# Fitting a minibinder to a DUF3168 domain protein

An arginine stood out from one helix of the target, a DUF3168 domain-containing protein from Chloroflexota, and two glutamates of the starting minibinder paired with it. Every structure and outcome here came from prediction, so the effects on binding are plausible estimates rather than measurements.

The target sequence: MPPLRDALTRLAGLEVPGIAHNFAIDQLPAVLDRSQAPALLVLLPGLREREASLFREQGEAFSALTFSESPRQATVLVTHLLLVSPRGSAAGLRGNLPALVDGIDACLRALTADVTLGDALATPTQVRVEPGAFRYGGVDWQGCAFRHRWLLELQP

The starting binder: SSFEEALKEFVKRYAKENYDEVDEEEIEEMLELFKDLIDNLESSGSEVEIEVFDEGYSGFKVIFRVS

Structure prediction before any mutation:
Amino acid sequence: MPPLRDALTRLAGLEVPGIAHNFAIDQLPAVLDRSQAPALLVLLPGLREREASLFREQGEAFSALTFSESPRQATVLVTHLLLVSPRGSAAGLRGNLPALVDGIDACLRALTADVTLGDALATPTQVRVEPGAFRYGGVDWQGCAFRHRWLLELQP
Amino acid sequence: SSFEEALKEFVKRYAKENYDEVDEEEIEEMLELFKDLIDNLESSGSEVEIEVFDEGYSGFKVIFRVS
């Protein structure tokens, strides 16, 4: 059964061209510096909730671990947050949106090459791609939230 | 199509919320970037659905479901 930790580690280890840093959940900076962008951050609802906009659409609950019949399975909600540039950057729309779209494309291509995260997931991840503005470390960032719904098999 | 109209409305709202002055030519250029993204995903075998939510005061949200 793939454990939650292995899936989170694999997501944080995803090789994404053009991304300067992909921060694991236990390595998240309190403030993201511009030199670290474009950055990816692995987030769980409820563990880093000070920024309400990060979880507004996800319901804020770690999806309850439920025991199905056999095999026993858990559904987990994970956000992989892409932050590209601070809001109001001098580069304007033409300087910022192509970088955002390129970042989204690179992330999705890397993920589609490993949709089960090295078989840590029981089924391919279900991903919603949510471009927008996200507040992190007191700064509004232009970026994209990749909202994962994972199905994990629990080990007896 | 309603899909293209929804995507164009998303781009317009994103531009309006983040930048002061954006003309229609810029909107069309940015729309093409998203269309190219979706075309590339579909050509690689992914199935893509897009939903646009008007959240009123909170702004727009676009969701791409990729499988």

That arginine was Arg94, and its partners were Glu26 and Glu29 on the binder's second helix. Further along, the binder's Met30, Leu33, Phe34, Leu37 and Leu41 covered a hydrophobic stripe running from the target's Leu93 to Leu108. Each candidate was a mutant of the incumbent, the best binder design up to that point.

1. E26K/L33K underperformed the starting design in silico. On the second helix, Glu26 had formed a salt bridge with the target's Arg94, and Leu33 had rested against its Pro98 and Val101. The candidate could not be placed reliably, so its contacts were unknown. A lysine facing arginine, or one on a nonpolar patch, might have been responsible.

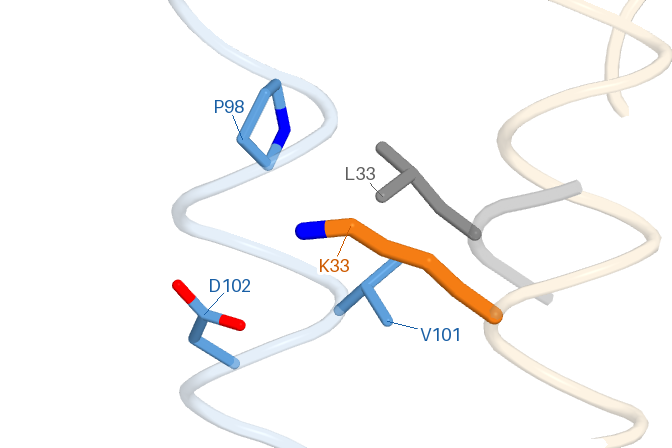
L33K is shown near the target's Pro98, Val101 and Asp102, with the old side chain gray, the new one orange and target residues blue. These views use one predicted model apiece and draw its polar contacts as dashes; the description keeps to bonds found in a majority of the models.

2. With F34A/N40E/K61F/F64A, computed binding went down. The binder's helical Phe34 had covered the target's Leu97 and Val101, and Asn40 had grazed Arg109. Lys61, on the second strand, had met the target's Glu130, and Phe64, just beyond, its Val129. No dependable pose emerged. Trimming two rings to methyl groups plausibly removed hydrophobic packing, though no mutation was isolated.

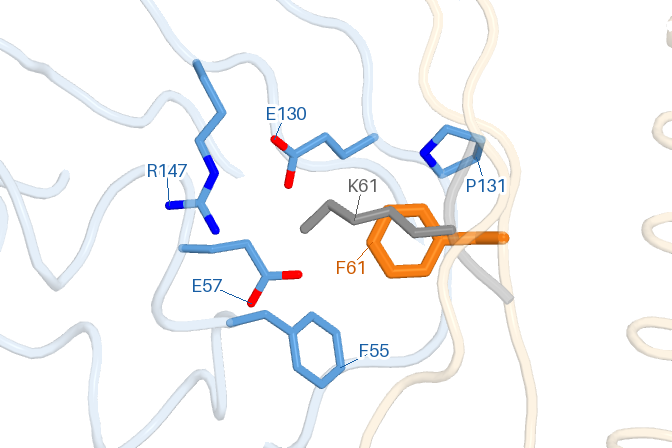
K61F is drawn with the target's Phe55, Glu57, Glu130, Pro131 and Arg147.

3. N18A/V22K/E29L/F34Y was inferior by the score. In the incumbent, first-helix Asn18 had hydrogen-bonded to the target's Arg87, loop residue Val22 had touched its Leu93, and Glu29 had paired with its Arg94. Alanine and leucine could not supply those polar interactions, while lysine and tyrosine brought polar groups to hydrophobic positions. With the new pose uncertain, these remained possible explanations.

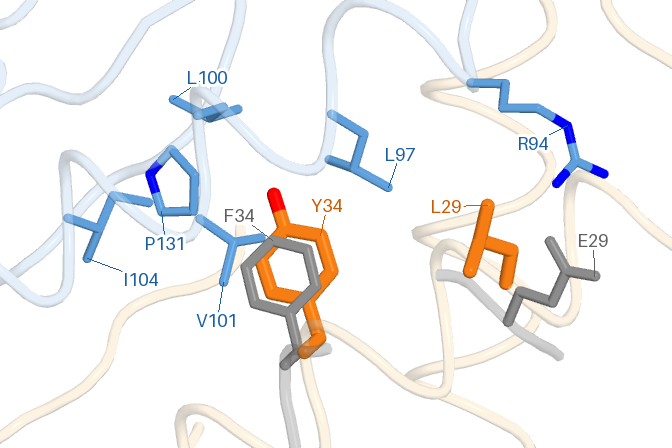
F34Y and E29L appear near target residues including Arg94, Leu97 and Val101.

4. The modelled interface deteriorated with E25R/F34Y, and the starting design stayed the incumbent. Glu25, on the second helix, had only brushed the target's Arg94, but an arginine there could have repelled it. Tyr34 may also have buried an unpaired hydroxyl near the target's Leu97 and Val101. There was no trustworthy pose against which to check either idea.

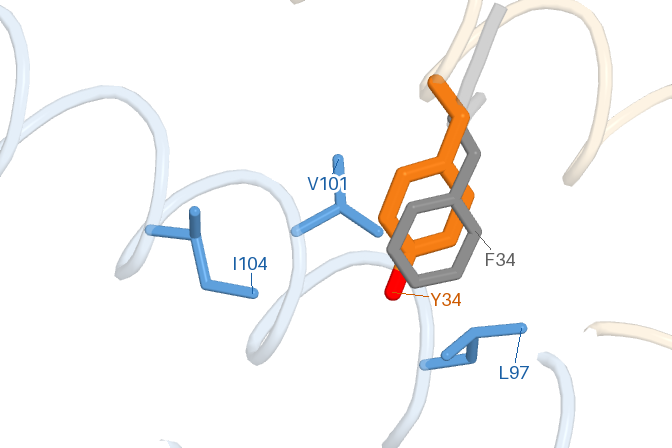
F34Y is shown beside the target's Leu97, Val101 and Ile104.

5. L31K/S44L/Y57I/G59A sent computed binding up sharply and became the incumbent. None of the replaced residues had held a steady contact. Now helical Leu44 leaned on the target's Arg109, loop residue Ile57 on its Arg56, and strand residue Ala59 on its Arg128 and Glu130, while Lys31 stayed unengaged. The binder's Glu51 gained a salt bridge to Arg128, and its Phe60 met the target's Val129 through both packing and a backbone hydrogen bond, although Glu26 and Lys61 lost some packing. Pairing strand with strand probably helped fix the binder in place, but no single mutation could take the credit.

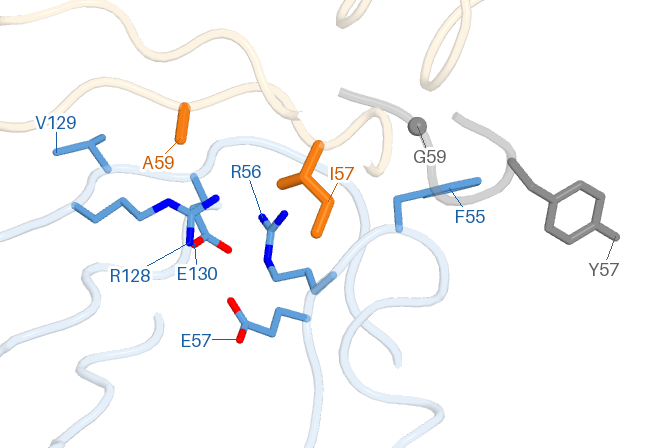
Y57I and G59A are shown with the target's Arg56, Arg128, Val129 and Glu130, the old binder laid onto the new pose.

6. Y19R/E26K/M30F/S46T greatly underperformed the new incumbent in silico. Tyr19, in the loop between the helices, had lain against the target's Leu93 and hydrogen-bonded to its Asn96, whereas Arg19 sat near the like charge of Arg87. Lys26 gave up the salt bridge to the target's Arg94. Phe30 kept methionine's partners and added Arg94, and Thr46 lost a faint contact with the target's Thr112. Positive charge beside two target arginines seemed the likeliest cause.

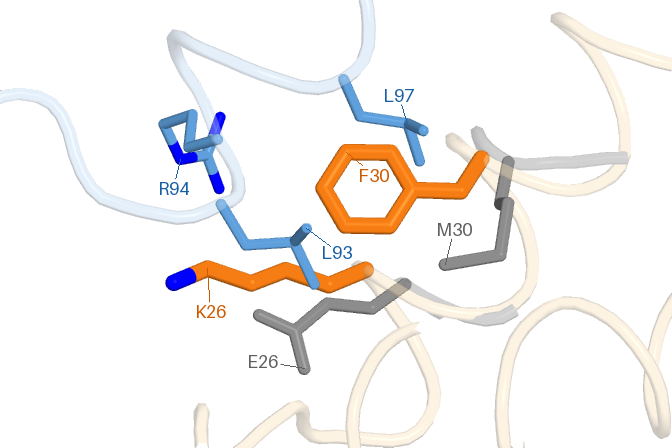
M30F and E26K are drawn with the target's Leu93, Arg94 and Leu97.

7. Computed binding went down steeply with Y19R/E26L. Arg19 again approached the target's Arg87, and Leu26 could touch Arg94 but not pair with its charge. The binder's Tyr14 and Phe34 also came off the target's Leu97. Since a neutral residue at position 26 brought no rescue, suspicion fell on Arg19, although this candidate and the previous one had both lost Glu26 too.

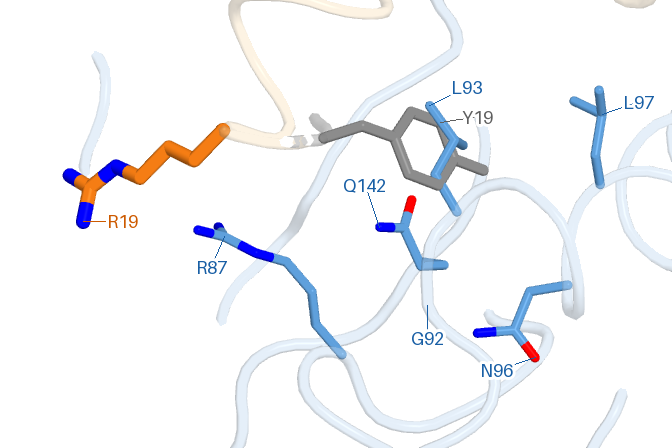
Y19R appears among target residues including Arg87, Leu93, Asn96 and Gln142.

8. F60L/I63T improved the modelled interface, and both second-strand mutations were carried forward. Leu60 kept the backbone hydrogen bond to the target's Val129 but lost the ring's packing there, and neighbouring Ala59 lost its packing as well. Position 63 had no steady partner before or after. The contacts did not explain this gain.

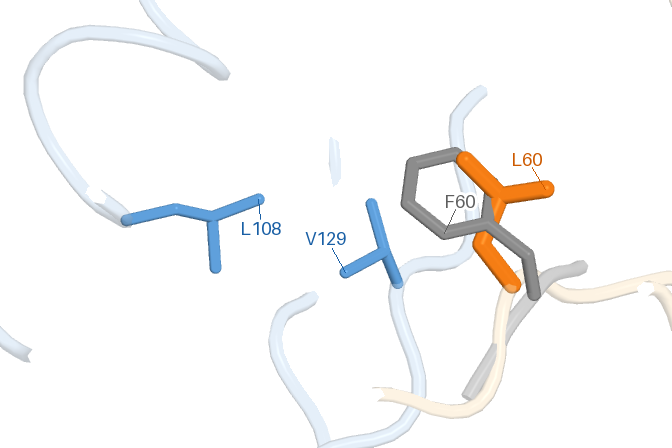
F60L is shown with the target's Leu108 and Val129.

9. L41T/V66Y was superior by the score and took over as incumbent. In the binder's tail, Val66 had reached only the target's Pro124. Tyr66 kept that contact, added Thr116 and hydrogen-bonded to the backbone of Ala122. On the second helix, the smaller Thr41 nearly let go of the target's Leu108, which the binder's Val62 picked up, and Leu44 gained the target's Thr112. Tyrosine's reach and hydroxyl offered an attractive explanation, though the repacking may have contributed.

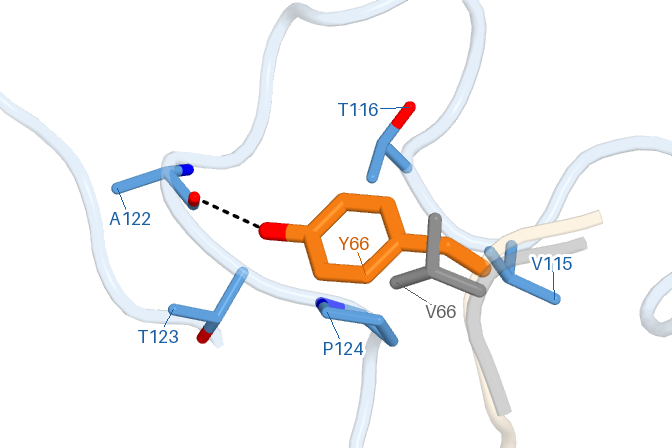
V66Y is drawn with the target's Val115, Thr116, Ala122, Thr123 and Pro124.

10. S43A/F53D left computed binding essentially unchanged and was not kept. Neither helical position 43 nor loop position 53 engaged the target steadily, before or after, which probably accounted for the tolerance. The binder's Phe34 slipped off the target's Val101, and Val62 off its Leu108, at no evident cost.

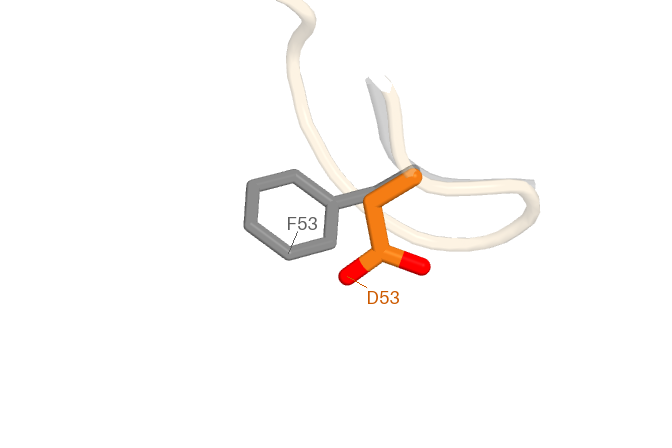
F53D is shown with no target residue close enough to draw.

11. Under E17Q/E25P/L44Q/S46F, the modelled interface deteriorated severely. Gln17 stayed at the margin, and Pro25 lost a glancing contact with the target's Arg94. Gln44 held the target's Arg109 but released Thr112, while loop residue Phe46 settled on Thr112 and Val115. The binder's Phe34, Ile57 and Val62 all lost packing. Proline, lacking a backbone amide hydrogen, may have disturbed the second helix, or losing the hydrophobic Leu44 may have mattered more.

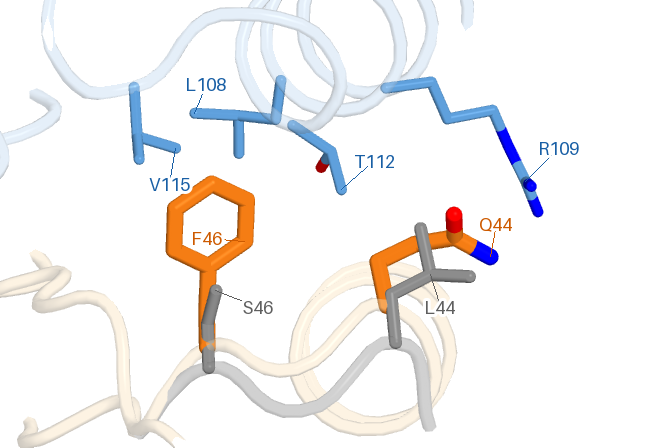
L44Q and S46F appear beside the target's Leu108, Arg109, Thr112 and Val115.

12. S1M/S58P roughly tied with the incumbent in silico and was set aside. The binder's first residue had no lasting contact in either form. Pro58 skimmed the target's Val129 and Glu130 just as serine had, suggesting that this loop could accommodate a stiffer backbone.

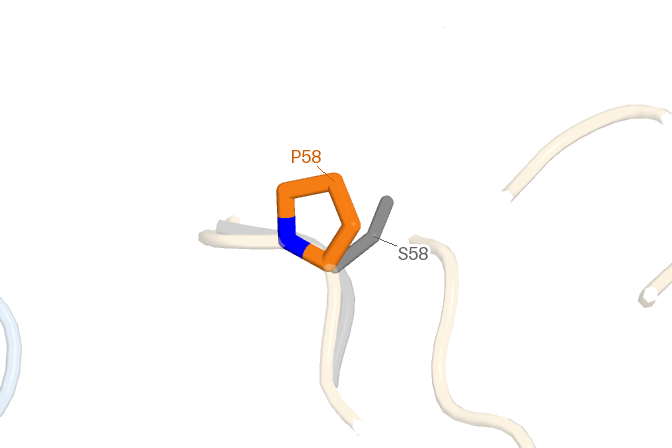
S58P is shown without target residues, none being near enough to draw.

13. S46P/F53D proved inferior by the score. Pro46 pressed on the target's Thr112, which serine had only grazed, and Asp53 found no partner. Elsewhere the first helix gained some packing, but Asn18 lost its hydrogen bond to the backbone of the target's Ala133, and Ile57 left its partner Glu130. Because F53D had been tolerated in candidate 10, proline was the likelier cause, perhaps by constraining the loop after the second helix.

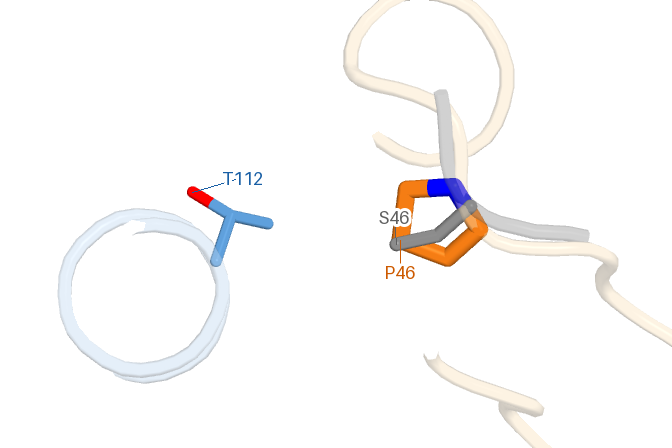
S46P is drawn next to the target's Thr112.

14. Computed binding held about level with D39L/F64L, so the incumbent remained. Phe64 had nestled among the target's Leu111, Thr112, Val115, Thr125 and Val127, and leucine retained all but Val127. Helical position 39 stayed out of steady contact. A sizeable aliphatic side chain apparently served this pocket about as well as a ring.

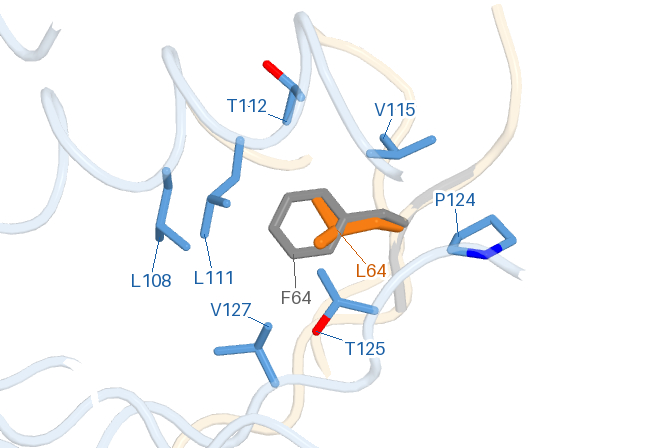
F64L appears among target residues including Leu111, Thr112, Val115, Thr125 and Val127.

15. E51V/S58A/F64P/Y66H underperformed in silico. On the first strand, Val51 forfeited the salt bridge to the target's Arg128. Pro64 reached only Val115 and Thr125 of the target pocket, and His66 kept the target's Pro124 but lost Thr116 and the bond to Ala122. Ala58 remained peripheral. Several anchors had been eroded together, and any of them could have explained the decline.

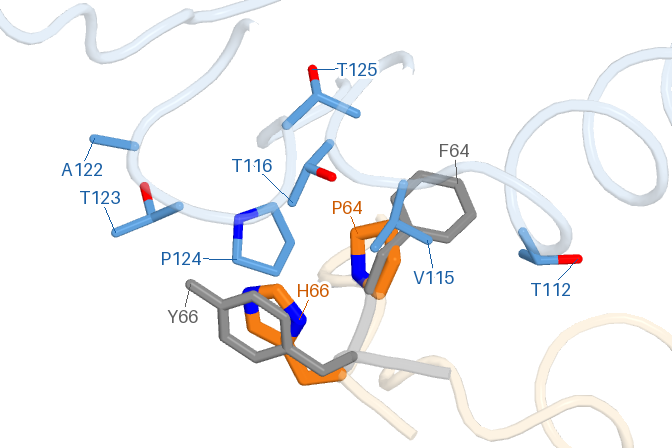
F64P and Y66H are shown with target residues including Val115, Thr116, Ala122, Pro124 and Thr125.

16. M30I/R65H was comparable by the score and was not adopted. On the second helix, Ile30 covered the target's Leu93 and Leu97 as methionine had. In the tail, His65 was as loosely engaged with the target's Val115 and Pro124 as arginine had been. The binder's Phe34 and Leu44 lost packing without a clear penalty.

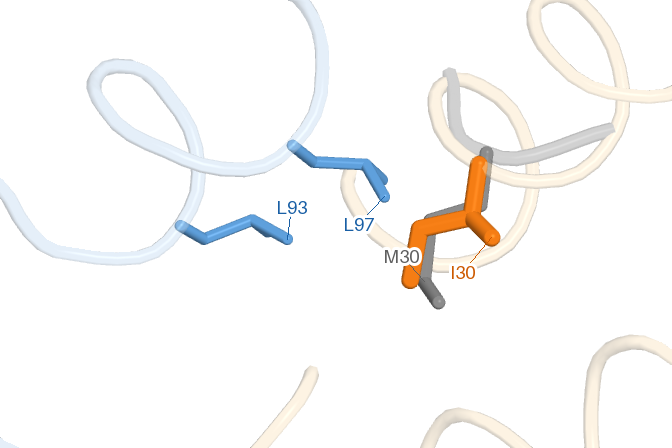
M30I is drawn against the target's Leu93 and Leu97.

17. With M30I/K61I, the modelled interface neither improved nor deteriorated appreciably, and the incumbent stood. Ile30 again preserved methionine's contacts. Lys61 had lain along the target's Gln126 and Arg128, close to the latter's positive charge. Isoleucine removed that like-charge pairing but lost Gln126, and the binder's Phe34 left the target's Leu97. These effects may have cancelled, or each may have been small.

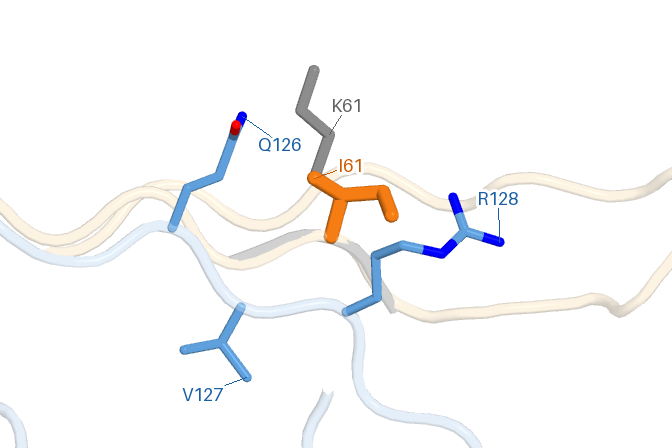
K61I appears with the target's Gln126, Val127 and Arg128.

The best design overall was candidate 9, which carried L31K/L41T/S44L/Y57I/G59A/F60L/I63T/V66Y and far outperformed the start in silico.

Its sequence: SSFEEALKEFVKRYAKENYDEVDEEEIEEMKELFKDLIDNTESLGSEVEIEVFDEGISALKVTFRYS

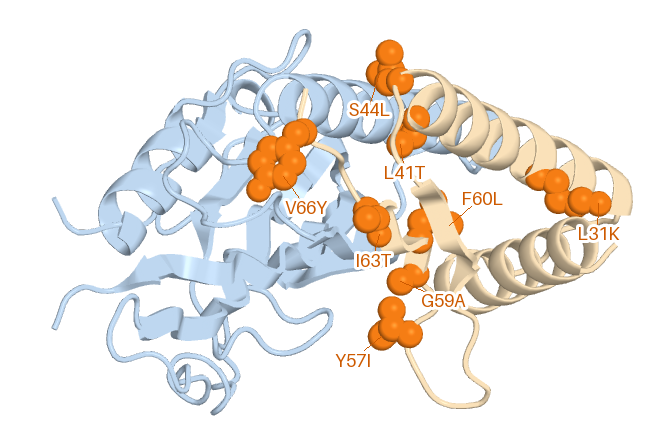
The final complex is shown with the target pale blue, the binder pale orange and the side chains that differ from the start as orange spheres.

Along the target's helical stripe, the predictions favored hydrophobic side chains at binder positions 30, 33, 34 and 37, with methionine or isoleucine serving at 30, and a leucine at 44 against the target's Arg109 and Thr112. The binder's Phe10, Tyr14 and Tyr19 added aromatic packing, with both tyrosines hydrogen-bonding to the target's Gln142, while Asn18 bonded to its backbone. Glutamates at 26 and 29 appeared to suit the neighbourhood of the target's Arg94.

Along the target's strand, the predictions favored backbone pairing from binder positions 60 and 62 to Val129 and Val127, a glutamate at 51 facing Arg128, a bulky hydrophobe at 64 and a tyrosine at 66 reaching the backbone of the target's Ala122. They disfavored candidates that put positive charge near the target's Arg87 and Arg94, replaced the binder's Phe34 with alanine or tyrosine, or introduced proline at 25, 46 or 64. Each of those mutations came with others, so these warnings remained inferences.